Q: The target is kinesin light chain from Rotaria, possibly a single domain of it: MGDYSKSLEFYEKSIKIKETSLPPNHPNLAISYGNIGQVYDNMGNYSKALSFLEKALAIQQKTLLPSHPHIKETMRRINNVKKV

The starting design is a 68-residue minibinder: SNEEKEKLFKEMAEIAKKLIKESPSIEDADDKYIEEAEKAIEKYKLDADDEEKLAMIFILAVLEHESQ

Folding the sequences together gives this model.
Amino acid sequence: MGDYSKSLEFYEKSIKIKETSLPPNHPNLAISYGNIGQVYDNMGNYSKALSFLEKALAIQQKTLLPSHPHIKETMRRINNVKKV
Amino acid sequence: SNEEKEKLFKEMAEIAKKLIKESPSIEDADDKYIEEAEKAIEKYKLDADDEEKLAMIFILAVLEHESQ
């Protein structure tokens, strides 16, 4: 595993700023959550991966049609994390 | 401007790649990259979306490096 913990911490700080400055279901937040969730999955931190991916899914389910490809992809990623 | 940001992000991607290759460890490259990112944030008054992108640039560069 690469030791990019400072960049990752920086990314999370940026998400927290956006959480306070954007509306709660803003599509940009869903993208951010999905991206950081995938990073934590690649690192093997499955509990954080799952936490962020479920936040992304929650926004997508409120803002997109149920058949939307982004919902399907996010669910696939969540299922993959749970299999570990 | 949009053009100014595009140039910056391309430069930061090159910096990330160079630091990964030249530094004694990924941890050291990470430290140095964040120093450059903080300078850019101050100089260009970047917002949270830009800061997020700067962080992801380094992370993706590391993941690409590890996949080779």

Where do they meet?

A: The binder's second and third helices lie against the target's N-terminal loop, Met1 to Tyr4, the helix running on to Lys18, and a further helical stretch from Asn28 to Met43. The site mixes aromatic side chains (Tyr4, Phe10, Tyr11) with charged ones (Asp3, Lys6, Lys18). All structures and binding outcomes here are computed predictions, not measurements.

Q: Binder Leu63, in helix 3, only grazes target Tyr4 and Asn42. Does L63K compromise binding relative to the start?

A: No, predicted binding matches it, so the start remains the working design. The lysine just brushes target Asn42, and the leucine probably had little to lose.

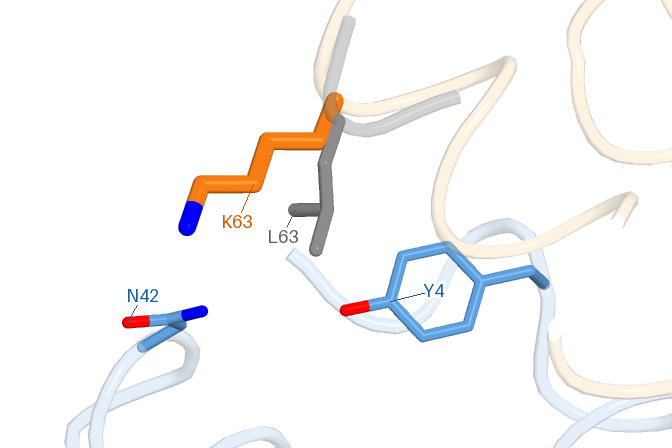
L63K near target Tyr4 and Asn42, with the old side chain gray, the new one orange and target residues blue. Here and below, any dashes link polar atoms that lie close in one sampled model; the text goes by what most predictions agree on, which may be fewer bonds.

Q: Binder Glu27, in helix 2, rests against target Asp3 despite their like charges. Say whether E27D raises binding.

A: It doesn't; predicted binding is flat, and Glu27 stays. The shorter aspartate hardly reaches target Asp3, so less repulsion may offset less packing. Binder Glu51 also picks up target Phe10.

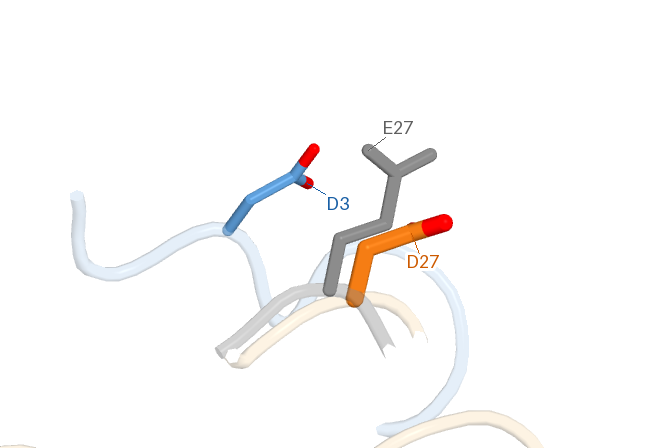
E27D beside target Asp3.

Q: Binder Phe58, in helix 3, packs against target Tyr4 and Ser7. Describe the change in affinity from F58E.

A: Predicted affinity falls sharply. The mutant has no reliable docked position, so its contacts are unknown. Putting a charge where a nonpolar ring lay is probably costly.

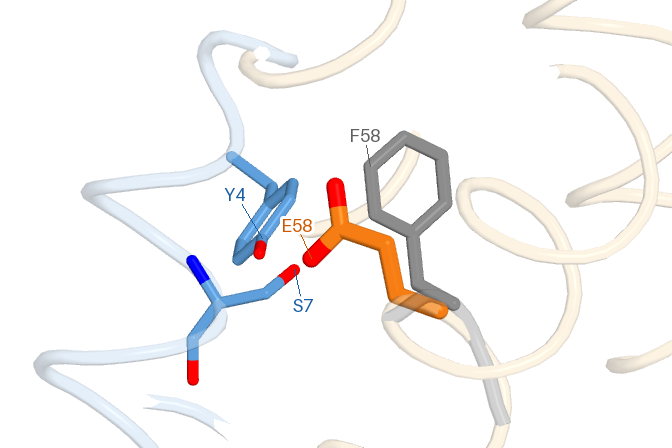
F58E laid onto the working design's pose, with target Tyr4 and Ser7.

Q: Binder Glu52, in helix 3, forms a salt bridge with target Lys18, hydrogen-bonds to Ser32 and packs against Tyr11 and Ser32. Does E52H compromise binding?

A: Yes, severely in the prediction, and the mutant cannot be placed with confidence. Histidine lacks the negative charge that suits target Lys18, a likely part of the cost.

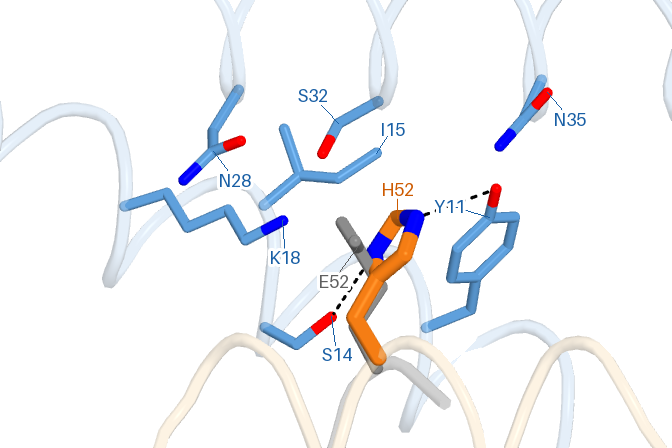
E52H among target Tyr11, Lys18 and Ser32.

Q: Binder Ile34, in helix 2, sits against target Lys6, Ser7 and Phe10. Say whether I34Y raises binding.

A: It doesn't; predicted binding drops steeply, with no dependable pose. Tyrosine may be too bulky for this space.

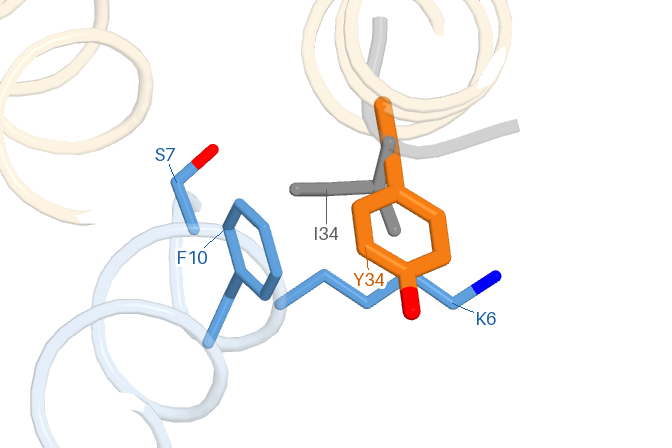
I34Y against target Lys6, Ser7 and Phe10.

Q: Binder Asp49, in helix 3, has a salt bridge to target Lys18 and a hydrogen bond to Asn28. What does D49Y do to affinity?

A: Predicted affinity falls a long way. The tyrosine lies against target Lys18 and Leu22 but makes neither polar interaction. Binder Glu51 gains target Phe10, while binder Ala48, Met56 and Phe58 each lose a contact. The added packing apparently cannot replace the charge pair.

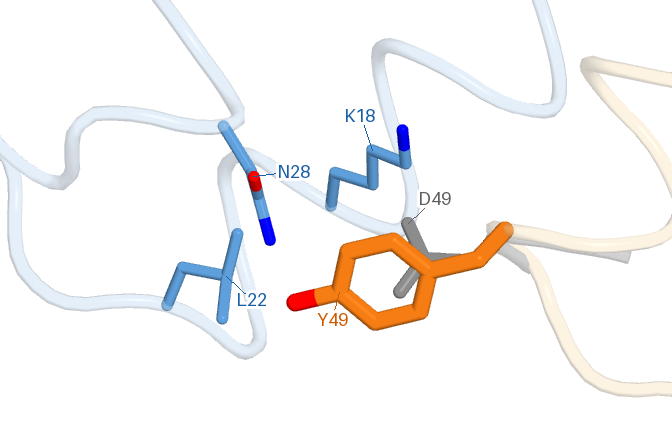
D49Y near target Lys18, Leu22 and Asn28.

Q: Back to binder Glu52, the partner of target Tyr11, Lys18 and Ser32. Does E52Y compromise binding?

A: Yes, the predicted loss is large, again without a trustworthy pose. Like histidine, tyrosine puts a ring in place of the carboxylate, which suggests this spot needs an acid.

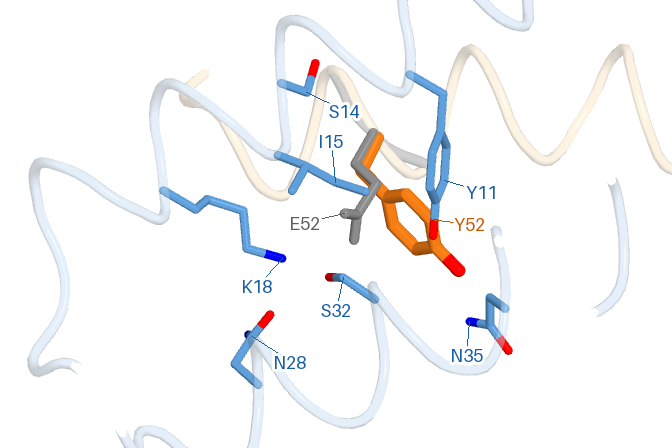
E52Y laid onto the working design's pose, with target Tyr11, Lys18 and Ser32.

Q: Binder Leu63 still has only its glancing contact with target Tyr4 and Asn42. Say whether L63M raises binding.

A: It does in the prediction, and this mutant becomes the working design. Methionine packs against target Val39 and Asn42. Lysine is long too but brought no gain, so the benefit probably comes from reach combined with a nonpolar end.

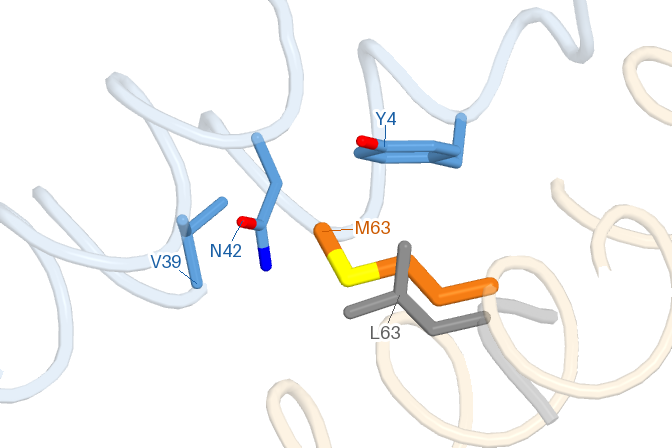
L63M with target Tyr4, Val39 and Asn42.

Q: In this working design, binder Glu66, at the end of helix 3, has no steady contact with the target. Describe the change in affinity from E66K.

A: Predicted affinity holds steady, so Glu66 stays. The lysine forms a salt bridge with target Asp3; elsewhere, binder Glu38 gains target Phe10 and binder Met56 loses target Asn35. A charge pair at the edge may be too exposed to water to add much.

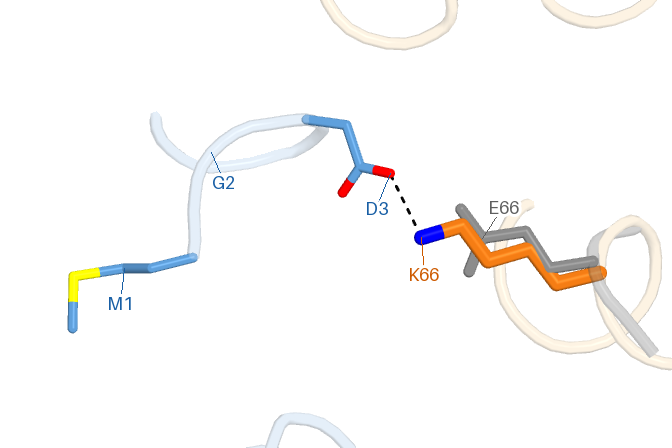
E66K near target Met1, Gly2 and Asp3.

Q: Binder Ile34 still touches target Lys6, Ser7 and Phe10. Does I34L compromise binding?

A: No, it's a predicted improvement, and the working design now carries both L63M and I34L. Leucine touches the same three residues. Binder Glu51 gains target Phe10 and binder Ile59 gains target Tyr11, while binder Asp30 and Glu52 each lose a hydrogen bond and binder Met56 leaves target Val39. These contacts don't clearly explain the gain. Leucine may fit better or favor the helix, without tyrosine's bulk.

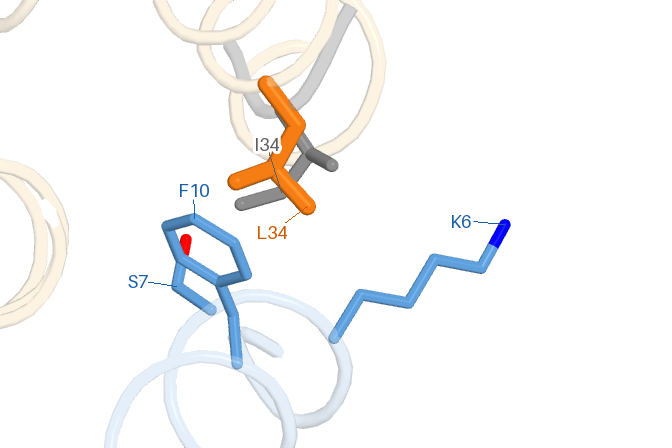
I34L against target Lys6, Ser7 and Phe10.

Q: Binder Phe58 now packs only on target Tyr4. Say whether F58L raises binding.

A: It doesn't; it lowers predicted binding greatly. Leucine loses target Tyr4 and merely skims Ser7, although binder Glu52 and Met56 regain their lost contacts. Since both glutamate and leucine fare badly, the aromatic ring itself seems to matter.

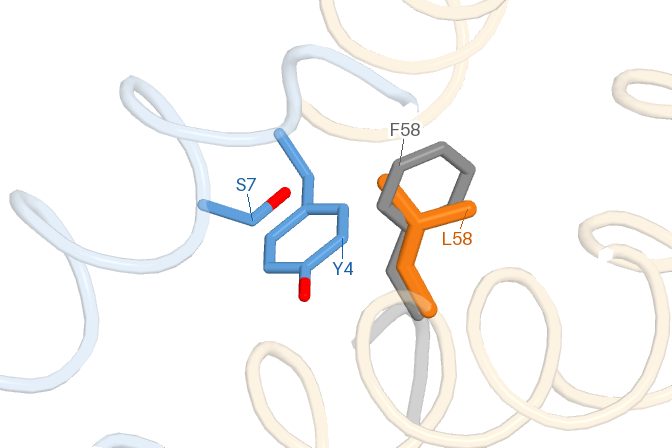
F58L beside target Tyr4 and Ser7.

Q: Binder Ile59, in helix 3, nestles among target Tyr4, Ser7, Leu8, Tyr11 and Val39. How does affinity change with I59A?

A: Predicted affinity falls. Alanine keeps only target Tyr4 and Val39, probably leaving a largely hydrophobic pocket underfilled.

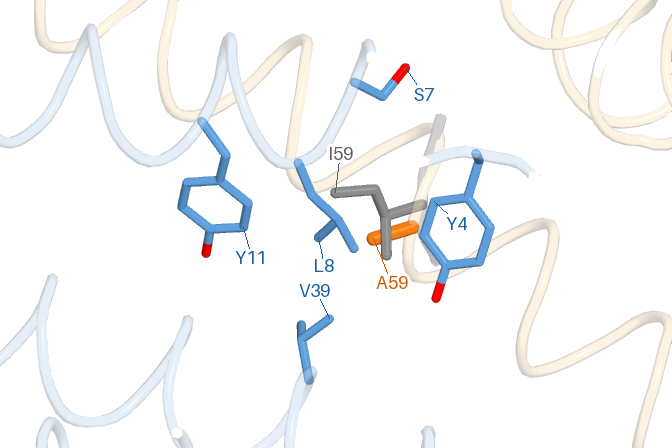
I59A among target Tyr4, Ser7, Leu8, Tyr11 and Val39.

Q: Binder Ile26, in helix 2, lies along target Gly2, Asp3 and Tyr4. Does I26E compromise binding?

A: Yes, predicted binding weakens. The glutamate touches only target Asp3, and binder Glu27 stops packing there. Crowding another negative charge against that aspartate is a likely cause.

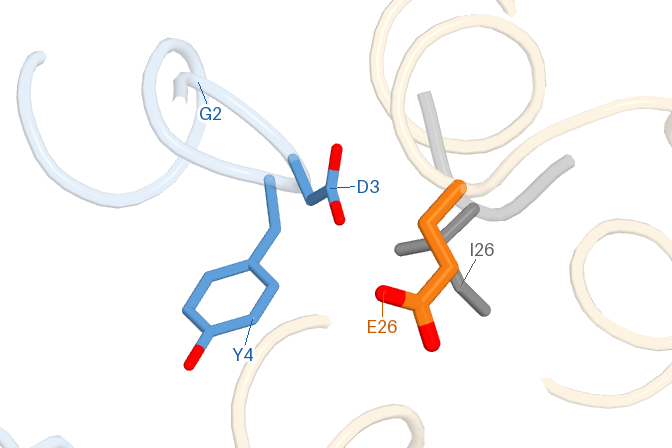
I26E beside target Gly2, Asp3 and Tyr4.

Q: Binder Glu52 still holds target Tyr11, Lys18 and Ser32. Say whether E52D raises binding.

A: It doesn't; predicted binding is much lower. Aspartate keeps the salt bridge, the hydrogen bond and the contact with target Tyr11, but no longer packs on Ser32. Binder Asp49 and Met56 each gain a contact, while binder Glu27 loses a backbone hydrogen bond to target Asp3 and binder Ile59 loses target Tyr11. The shorter acid may shift the binder to reach its partners. Taken with histidine and tyrosine, this suggests both charge and length count.

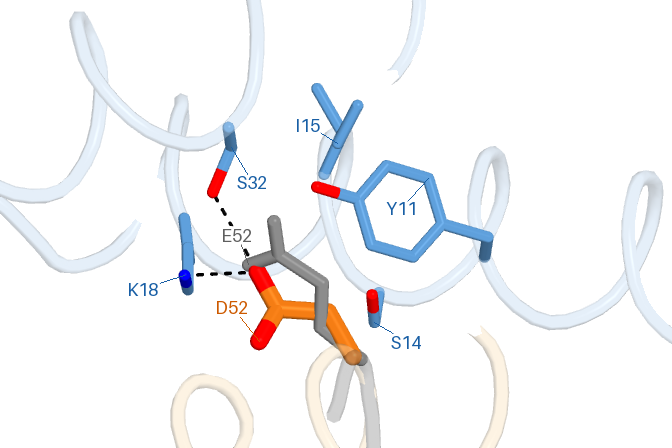
E52D among target Tyr11, Lys18 and Ser32.

Q: Binder Ile41, in helix 2, leans on target Phe10. Describe the change in affinity from I41W.

A: Predicted affinity falls. Tryptophan still touches target Phe10, but binder Leu34 and Ala55 no longer do. The large ring seems to displace its neighbors.

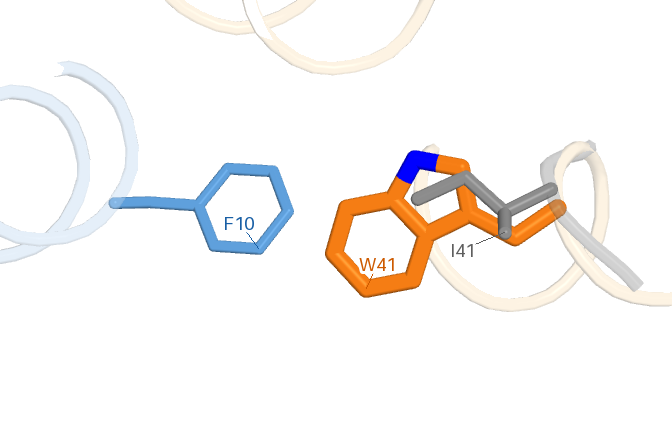
I41W against target Phe10.

Q: Returning to binder Ile26, on target Gly2, Asp3 and Tyr4, does I26T compromise binding?

A: No, predicted binding is about the same, and Ile26 stays. Threonine keeps target Gly2 and Asp3 but loses Tyr4. That contact therefore looks dispensable, which supports blaming charge for the result with glutamate.

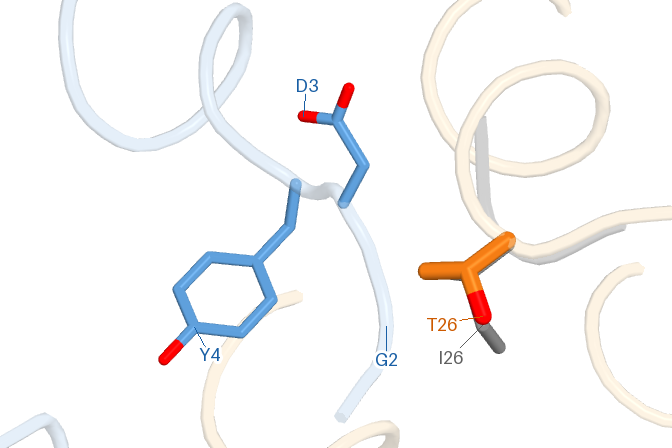
I26T beside target Gly2, Asp3 and Tyr4.

Q: Binder Glu51, in helix 3, packs against target Phe10. Say whether E51F raises binding.

A: It doesn't; predicted binding drops heavily. Phenylalanine reaches target Phe10, Ser14 and Ile17, binder Glu52 packs on target Lys18, and binder Met56 regains target Val39. However, binder Glu52, Ala55 and Ile59 lose packing on target Ser32, Phe10 and Tyr11, respectively. The ring may wedge helix 3 out of position.

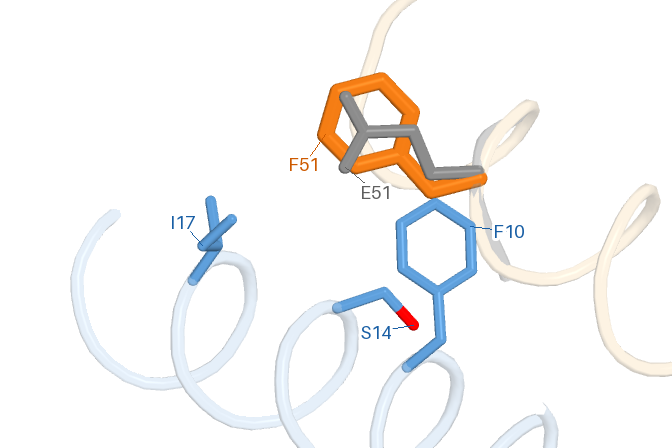
E51F with target Phe10, Ser14 and Ile17.

Q: Which design comes out best?

A: The one carrying the swaps L63M and I34L, which has a confidently modelled interface and is predicted to bind far better than the start: SNEEKEKLFKEMAEIAKKLIKESPSIEDADDKYLEEAEKAIEKYKLDADDEEKLAMIFILAVMEHESQ

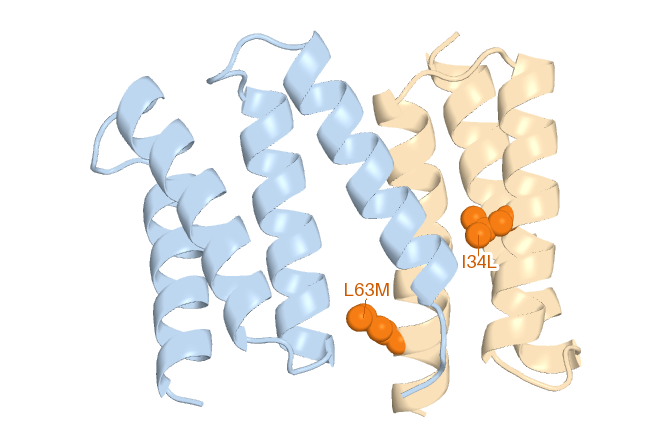
The final complex, with the target pale blue, the binder pale orange and the side chains changed by I34L and L63M as orange spheres.

Q: What does this target want from a binder?

A: The predictions favor two acids facing target Lys18: aspartate at binder position 49 and a full-length glutamate at 52, which also hydrogen-bonds to target Ser32. They favor phenylalanine at 58 against target Tyr4, isoleucine at 59 filling the pocket by target Leu8 and Tyr11, and methionine at 63 reaching target Val39. Around target Phe10, they favor moderate aliphatic side chains, leucine at binder position 34 and isoleucine at 41. Binder Asp30 and Asp31 make polar contacts with target Lys6 and Ser7, though no swap tests them.

Binder positions 26, 27 and 66 tolerate some change. The swaps to avoid, by these predictions, are large rings at 34, 41 or 51, an acid at 26 beside target Asp3, anything that removes the charge at 49 or 52, and smaller side chains at 52, 58 or 59.